# An antibody Fv against a bacterial immunity protein

The target is immunity protein 21 of a polymorphic toxin system from Micromonosporaceae.

Target sequence (possibly a single domain): MRSVQSLGGPLILLPYDAVRSWTGSCGPGGEDEVDEEETEYWRVSELVRDYAEPVDAAGVQALVLANGRAPTAFMADLGLLVQVLAHGGRTPPLDRAREVLPRLEPARVTEWSCGGPGLLFDSARCGRGVHDGDGLPVALPAGRYRVSSGYWLPADDTDSSLALTTVEWLP

Starting Fv, numbered sequentially along each chain: VH: QVQLQQSGADLVRPGASVKLSCTASGFFFTMLHTHWVKQRPEQGLEWIGRIDPSTGRIKYAPKFQDKATLTADTSSNTAYLQLSSLTSEDTAVYYCGRTGFFSSWGQGTTLTVSS VL: DIVMTQSQKLMSTSVGDRVSITCKASQIVDYRVAWYQQKPGQSPKPLIYLADHRNTGVPDRFTGSGSGTDFTLTINNVQSDDLADYFCLQSTKSPYTFGAGTKLELK

Co-folded model of the target and the binder:
């Protein structure tokens, strides 16, 4: 299964037509020499703490994920973003995510206006330099979604530790 | 869930250098911004600088620009603070913190500089 | 450098009281102000970020407020466990700067 991870910052999901407008860790004019505190990357990093958050960015409502250094995959049949925080036990983490999802009570529920099919990538990237291979495609139709996020954290290493975010279309 | 584990207390002589470490436990955390802070009882808390592995950027407070060197090893989830040309003024507790507003702090490393 | 001034170095209070600890910036900062609690021999504990957001696990009797140059940490219904030093931090402009702290003690 294809995955994406950052070098340490949050991941950002933007529709493809908004990716080039994402300035990331670059300044407003695309400059490299900039104080981090003035960048869009820094701004979204401060707004996302432990869960997925919708954030106004690049002219749309982006979805921003904490735990961006964790390998992150999208299970389209479940509308599920899976972040593998630690491997445990013998069950593959994505199989485990499918098993535990029905039992997980989300800690954070919010609404998100998705701008259409997009790319999940390292929010520190300046979007004009981001190509499809630099991120994970997330093929969600434009519309409103319920976003539910939570953690599966076993007490020991007999099971994987996961951050789970579902995106559920709202009619 | 994520703990920042700092290297143990150190006793060093003036003029030496020391390298303090800060390792994040729990494979799933991010080392987004590692900040370093110096604390002395009468001078309070002083921000030394930050290192951001995501961008490769390092920023120092001007007071520490010729004293401190920040590095990181993302493969081991470890950030380092090197202090050079040590004097008695460097005797302090040093903390690491991660992400923005120090949402997680290490337990601190006591450095004593003594002849 | 932006100076963060906590004019009260020591505040005496009683369990059940409401206490307000202030921090004044020497120039306008945006909302990047944080508050920390520290007890002897321990690392600082984060309470408030972005002026008024509580960190995870912080009781709702702790509230942050303010903007511009004047920031306040309010502790409602003070408990004995709240007796500690309290520091503000600005992270709007490098170098980041802390207040000198306010010690909260029982009468």
């Amino acid at each position: 299964m294809r995955s994406v991870q950052s070098l340490g910052g949050p991941l950002i999901l933007l529709p493809y037509d908004a990716v080039r407008s994402w300035t990331g860790s670059c300044g407003p004019g695309g400059e490299d020499e900039v104080d981090e505190e003035e960048t869009e990357y820094w701004r979204v990093s401060e707004l996302v703490r432990d869960y997925a958050e919708p954030v106004d960015a690049a002219g749309v409502q982006a979805l921003v994920l904490a735990n961006g250094r964790a390998p992150t995959a999208f299970m389209a049949d479940l509308g599920l973003l899976v972040q593998v925080l630690a491997h445990g036990g013998r069950t593959p983490p994505l199989d485990r995510a499918r098993e535990v999802l029905p039992r997980l009570e989300p800690a954070r529920v919010t609404e998100w206006s998705c701008g259409g099919p997009g790319l999940l990538f390292d929010s520190a990237r300046c979007g004009r330099g981001v190509h499809d291979g630099d991120g994970l495609p997330v093929a969600l139709p434009a519309g409103r979604y319920r976003v539910s996020s939570g953690y599966w954290l076993p007490a020991d290493d007999t099971d994987s530790s996961l951050a789970l975010t579902t995106v559920e279309w709202l009619p | 869930q994520v703990q920042l584990q700092q290297s143990g207390a150190d006793l060093v002589r003036p003029g030496a250098s020391v390298k303090l470490s800060c390792t994040a436990s729990g494979f799933f955390f991010t080392m987004l911004h590692t900040h370093w802070v110096k604390q002395r009882p009468e001078q309070g808390l002083e921000w030394i600088g930050r290192i951001d592995p995501s961008t490769g950027r390092i920023k120092y407070a001007p007071k520490f620009q010729d004293k401190a060197t920040l590095t990181a090893d993302t493969s081991s989830n470890t950030a380092y603070l090197q202090l050079s040309s040590l004097t008695s003024e460097d005797t302090a507790v040093y903390y690491c913190g991660r992400t923005g507003f120090f949402s997680s702090w290490g337990q601190g490393t006591t450095l004593t500089v003594s002849s | 450098d932006i100076v963060m001034t906590q004019s009260q170095k020591l505040m005496s209070t009683s369990v059940g009281d409401r206490v307000s600890i202030t921090c004044k910036a020497s120039q306008i900062v945006d909302y990047r102000v944080a508050w920390y609690q520290q007890k002897p021999g321990q690392s600082p504990k984060p309470l408030i970020y972005l002026a008024d957001h509580r960190n995870t696990g912080v009781p709702d009797r702790f509230t942050g407020s303010g903007s511009g140059t004047d920031f306040t940490l309010t502790i409602n219904n003070v408990q004995s466990d709240d007796l500690a030093d309290y520091f503000c931090l600005q992270s709007t402009k490098s170098p980041y700067t802390f207040g000198a702290g306010t010690k909260l003690e029982l009468k």

All structures and binding effects here are computed, not measured.

## Round 1

The swaps are heavy-chain T to F at position 55, F to H at 101 and S to Y at 103, with light-chain Y to Q at 49. Predicted binding is much weaker than for the starting design, which remains the baseline.

Heavy-chain T55 hydrogen-bonds to target E36 and rests against Y41. Phenylalanine, lacking a hydroxyl, lies against target S25 and A124 instead. Nearby heavy-chain S54 and R57 lose bonds to the target backbone, and these losses probably outweigh a new bond from heavy-chain Y103 to target D50.

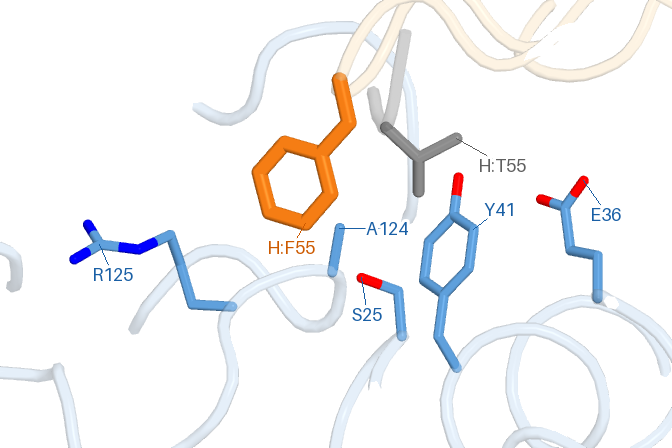
Heavy-chain T (gray) to F (orange) at position 55, with target S25, E36, Y41 and A124 in blue. Only one of the repeated predictions is pictured each time, with dashes for its possible hydrogen bonds; only those that persist from model to model count as bonds in the text.

## Round 2

The heavy chain takes S to E at position 54 and S to D at 103. The modelled interface deteriorates sharply, and neither swap is kept.

The variant cannot be placed reliably, so its contacts are unknown. Heavy-chain S54 normally hydrogen-bonds to the backbone of target G8 and G9, a site that may accommodate charge poorly.

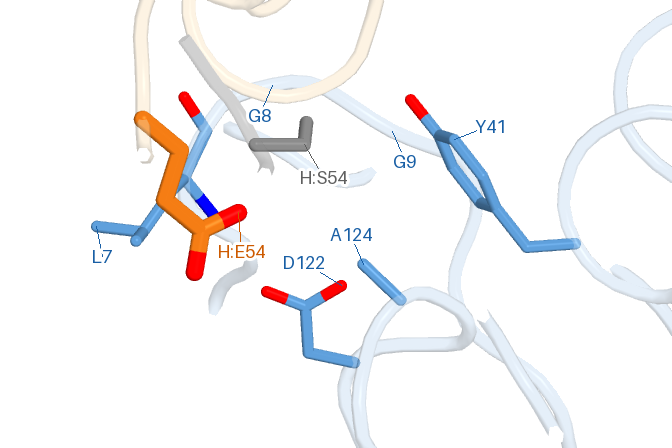
Heavy-chain S to E at position 54, overlaid on the baseline pose near target G8, G9, Y41 and D122.

## Round 3

Heavy-chain S to F at position 54 accompanies S to T at 103. The pair is expected to hurt considerably, so the baseline stands.

Heavy-chain F54 touches target L7, G8 and R69 but cannot reproduce serine's hydrogen bonds, and heavy-chain T55 lets go of target E36 and Y41. Added packing, including heavy-chain T103 against target R49, apparently cannot compensate.

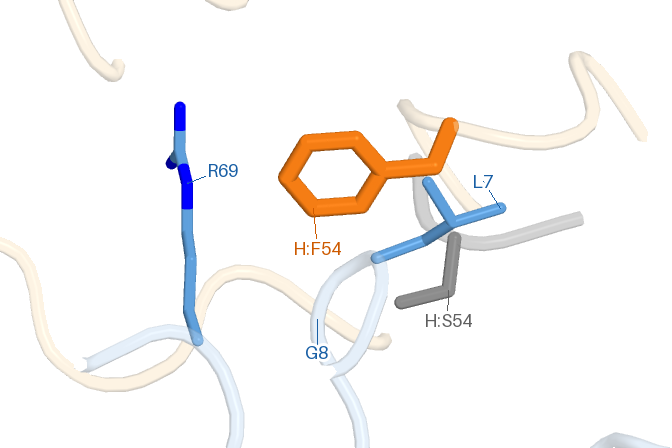
Heavy-chain S to F at position 54 near target L7, G8 and R69, with the old binder overlaid on the new pose.

## Round 4

The heavy-chain swaps are F to L at position 28, H to A at 33 and D to K at 52. They are computed to be highly unfavorable and are dropped.

The original residues contact target L85, W42 and Y41, respectively. Lysine might seem attractive because heavy-chain D52 sits near the like-charged target E36, but that aspartate also hydrogen-bonds to target Y41. With no dependable model of the complex, the cause stays open.

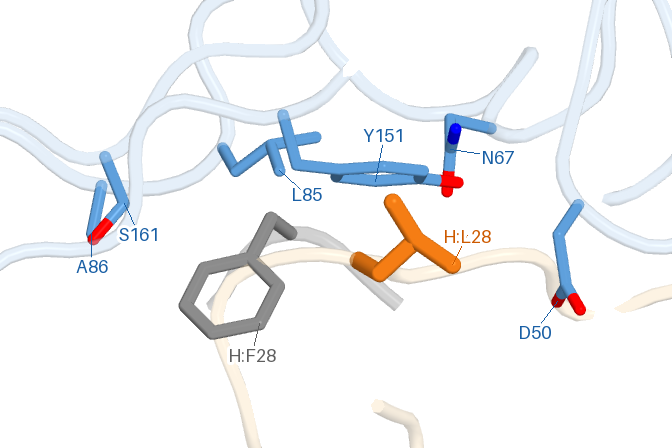
Heavy-chain F to L at position 28, overlaid on the baseline pose near target N67, L85 and Y151.

## Round 5

Heavy-chain F to A at position 101 is paired with light-chain S to V at 91. Predicted binding is essentially unchanged, and the baseline is retained.

Heavy-chain position 101 gives up its packing against target E46, while light-chain V91 only grazes target E37 and E46. The phenyl ring seems dispensable, although a new contact between heavy-chain F27 and target L85 may offset its loss.

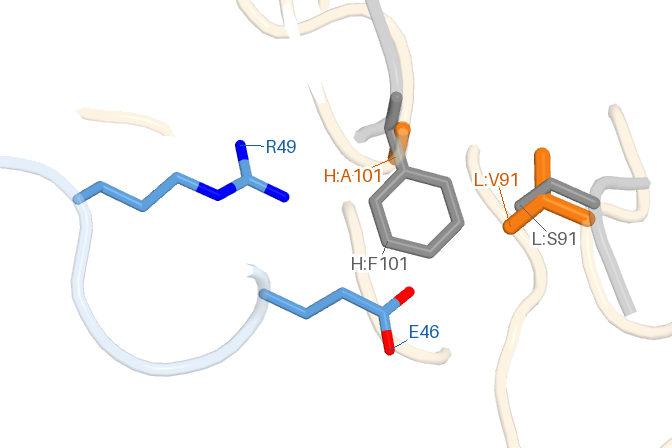
Heavy-chain F to A at position 101 and light-chain S to V at 91, with target E46 and R49.

## Round 6

Heavy-chain R to S at position 50 comes with light-chain R to Q at 32. The modelled interface deteriorates, and both arginines stay.

Heavy-chain R50 forms a salt bridge with target E37, and light-chain R32 forms one with target E46. Both bridges vanish and the binder shifts, suggesting that positive charge helps position it on this acidic surface.

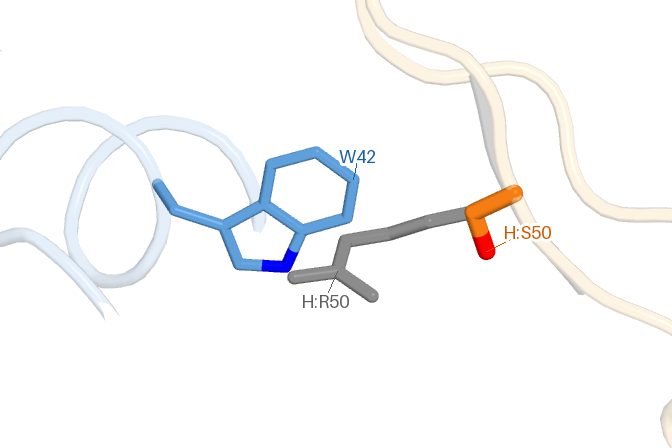
Heavy-chain R to S at position 50 beside target W42, with the old binder overlaid on the new pose.

## Round 7

Heavy-chain T to P at position 55 joins light-chain R to S at 32, L to I at 50 and Y to R at 96. Predicted binding is far weaker, leaving the baseline in place.

No trustworthy binding mode emerges. The swaps remove side chains that bond to target E36, E37 and E46, which may loosen the hold on all three glutamates at once.

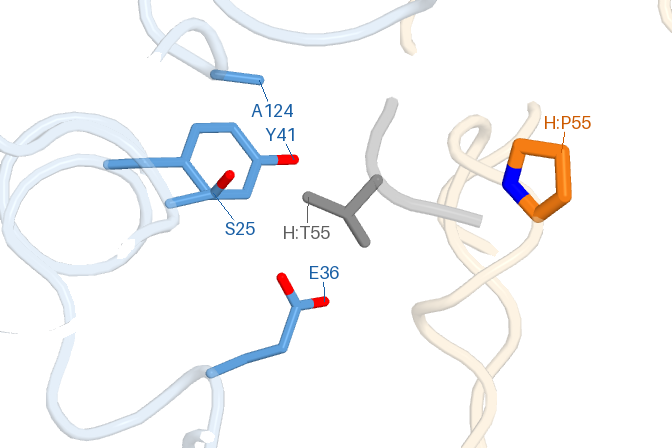
Heavy-chain T to P at position 55, overlaid on the baseline pose near target S25, E36 and Y41.

## Round 8

This round combines heavy-chain L to K at position 32 with light-chain R to F at 32. The combination is computed to be strongly unfavorable and is discarded.

Heavy-chain L32 sits against target G8, which lysine only brushes. Light-chain F32 finds no stable partner, forfeiting the salt bridge to target E46. Bonds to target E36 and R69 also disappear elsewhere, so the cost is probably spread across the interface.

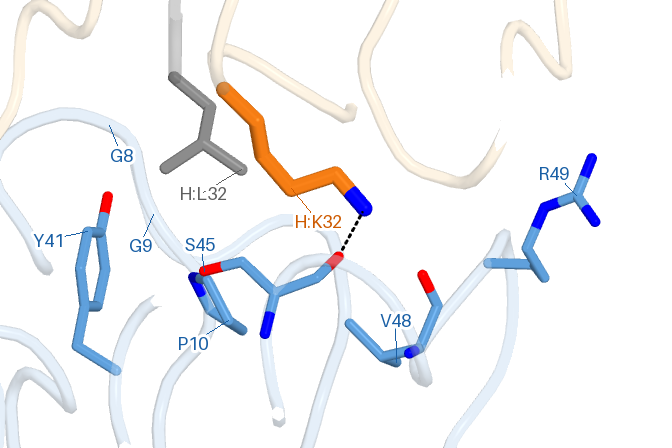
Heavy-chain L to K at position 32, with target G8, Y41, S45 and R49.

## Round 9

The swaps are heavy-chain F to Y at position 29, S to D at 54 and R to H at 57, plus light-chain Y to P at 96. Together they are expected to hurt badly, and none carries forward.

Heavy-chain D54 bonds to target G9 but not G8. Heavy-chain H57 still touches target E36 but lacks arginine's salt bridge and backbone bonds, and light-chain P96 loses target E37. New contacts, such as heavy-chain Y29 against target N67 and Y151, seem insufficient in exchange.

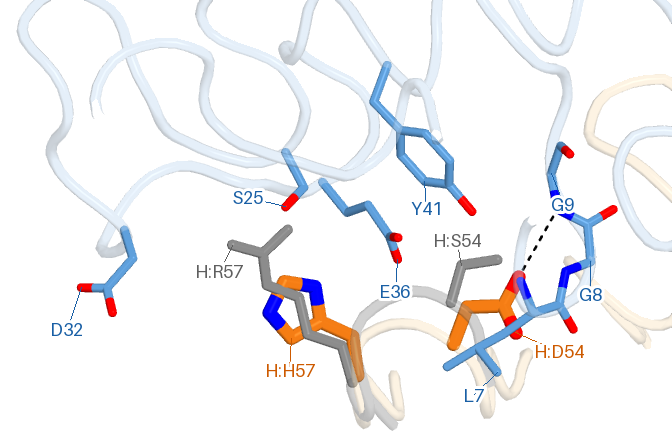
Heavy-chain S to D at position 54 and R to H at 57, with target G8, G9, S25, D32 and E36.

## Round 10

Heavy-chain F to Y at position 27 and S to A at 54 accompany light-chain R to V at 32. The modelled interface deteriorates greatly, and the baseline holds.

The variant's placement is uncertain. Plausibly, the nonpolar replacements cannot supply serine's bonds to target G8 and G9 or arginine's bridge to target E46.

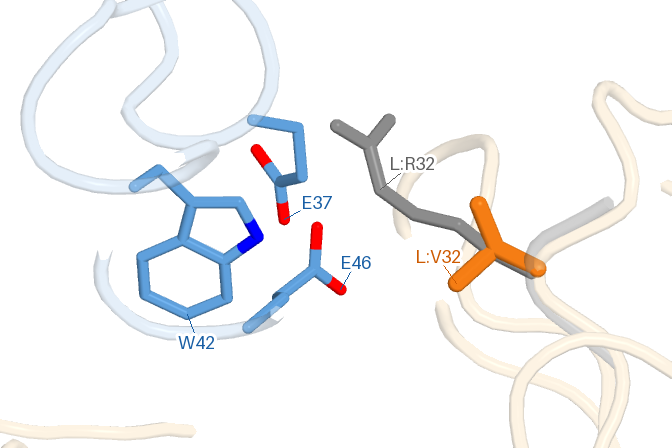
Light-chain R to V at position 32, overlaid on the baseline pose near target E37, W42 and E46.

## Round 11

The heavy chain takes T to R at position 99 and G to N at 100. Predicted binding is stronger, and this becomes the baseline.

Neither original CDR-H3 residue engages the target consistently. Heavy-chain R99 now hydrogen-bonds to the backbone of target S45 and V48 and lies against target R49 despite their like charges. Heavy-chain N100 meets target W42 and E46. The gain likely comes from recruiting positions that had no contacts to lose.

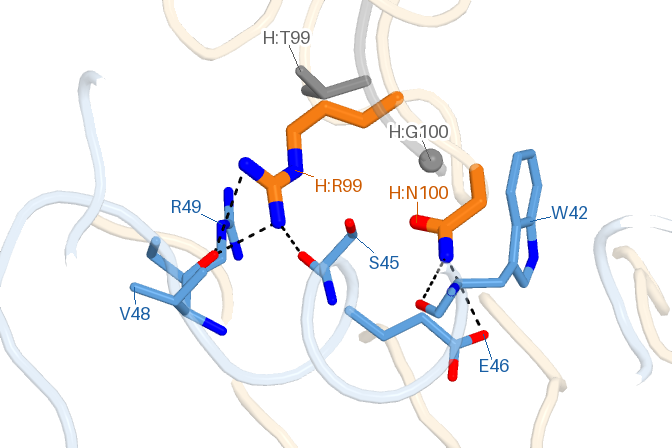
Heavy-chain T to R at position 99 and G to N at 100, with target W42, S45, E46, V48 and R49.

## Round 12

The heavy-chain swaps are H to F at position 33, P to T at 53, S to N at 54 and F to H at 101. The modelled interface improves, and all four enter the baseline.

In the preceding baseline, heavy-chain S54 bonds only to target G9. Asparagine, whose neutral amide both donates and accepts hydrogen bonds, engages target Y41, D122 and the backbone of L7 and G8. Heavy-chain F33 trades a bond to target Y41 for packing across Y41, W42 and S45. Heavy-chain H101 bonds to the backbone of target E46, while heavy-chain T53 makes little contact. The amide network looks useful, but its share is not isolated.

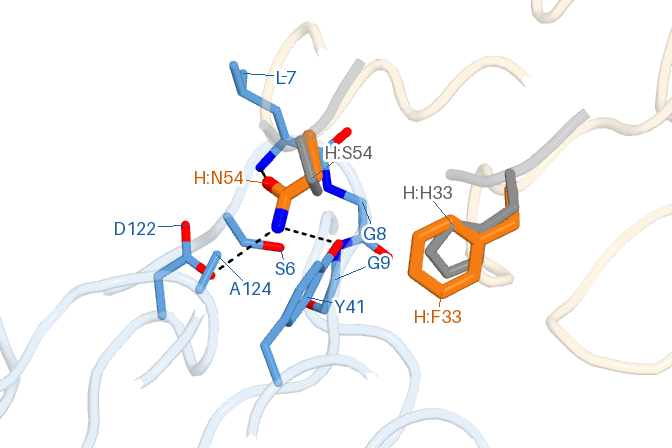
Heavy-chain S to N at position 54 and H to F at 33, with target L7, G8, G9, Y41 and D122.

## Round 13

Heavy-chain F to R at position 28, F to L at 29 and N to K at 54 come with light-chain Y to T at 96. This set is computed to be very unfavorable and is not adopted.

The complex cannot be modelled with confidence. Lysine probably disrupts the amide's network, and the other swaps remove rings that rest against target Y151, L85 and W42.

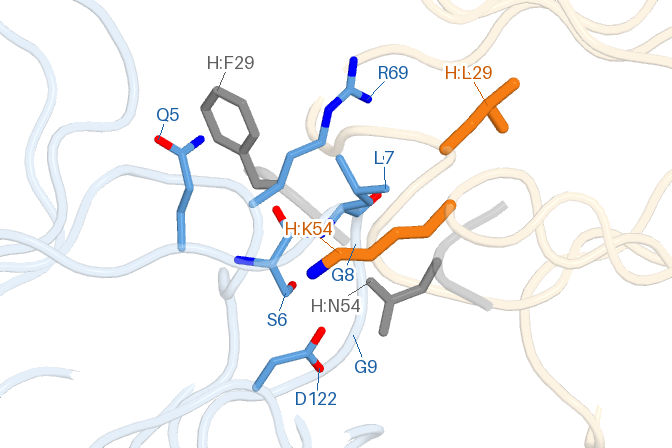
Heavy-chain N to K at position 54 and F to L at 29, overlaid on the baseline pose near target L7, G8, R69 and D122.

## Round 14

Heavy-chain L to Q at position 32 and S to E at 103 join light-chain Y to F at 96. These swaps are expected to help, and they update the baseline.

Heavy-chain Q32 keeps leucine's contact with target G8 and adds hydrogen bonds to target Y41 and S45. Heavy-chain position 103, previously unengaged, forms a salt bridge with target R49. Light-chain F96 preserves packing against target E37 and W42, while light-chain S94 bonds to that glutamate in place of the lost hydroxyl. Together these gains appear to outweigh reduced packing by heavy-chain F29.

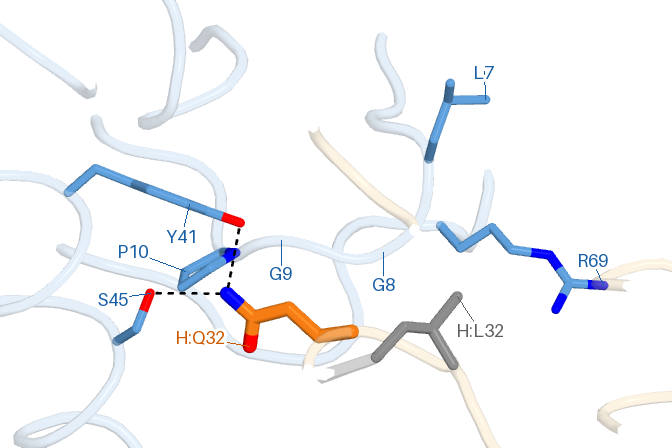
Heavy-chain L to Q at position 32, with target G8, G9, Y41 and S45.

## What this target wants

The best design carries the swaps of rounds 11, 12 and 14, and its predicted binding is far stronger than the starting design's, with a confidently modelled interface.

Final Fv: VH: QVQLQQSGADLVRPGASVKLSCTASGFFFTMQFTHWVKQRPEQGLEWIGRIDTNTGRIKYAPKFQDKATLTADTSSNTAYLQLSSLTSEDTAVYYCGRRNHFESWGQGTTLTVSS VL: DIVMTQSQKLMSTSVGDRVSITCKASQIVDYRVAWYQQKPGQSPKPLIYLADHRNTGVPDRFTGSGSGTDFTLTINNVQSDDLADYFCLQSTKSPFTFGAGTKLELK

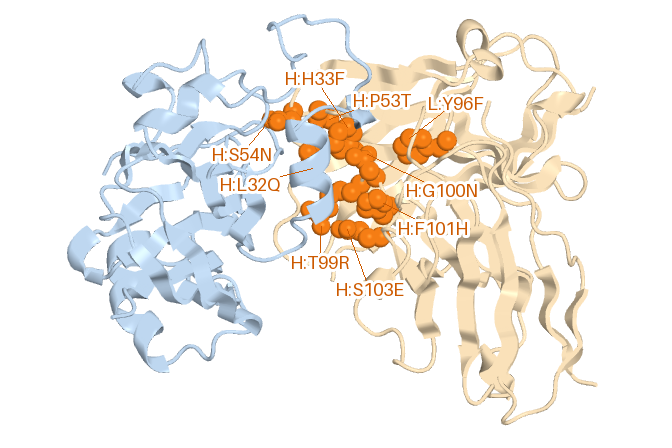
The final complex, with the target pale blue, the binder pale orange and side chains that differ from the start as orange spheres.

The predictions favor neutral hydrogen-bonding side chains near target L7 to G9 and Y41, as in heavy-chain Q32, N54 and T55. They favor arginines facing target E36, E37 and E46, at heavy-chain 50 and 57 and light-chain 32. Aromatic rings at heavy-chain 33 and light-chain 96 cover target W42, and heavy-chain F28 covers target L85. Heavy-chain N100 adds packing on target W42, while heavy-chain R99 and E103 pair with target D50 and R49, respectively.

The predictions disfavor designs that put a charged or nonpolar residue at heavy-chain 54, replace heavy-chain T55 or light-chain R32, or remove the aromatic ring at light-chain 96. Because every round combines swaps, these preferences are inferences from recurring patterns.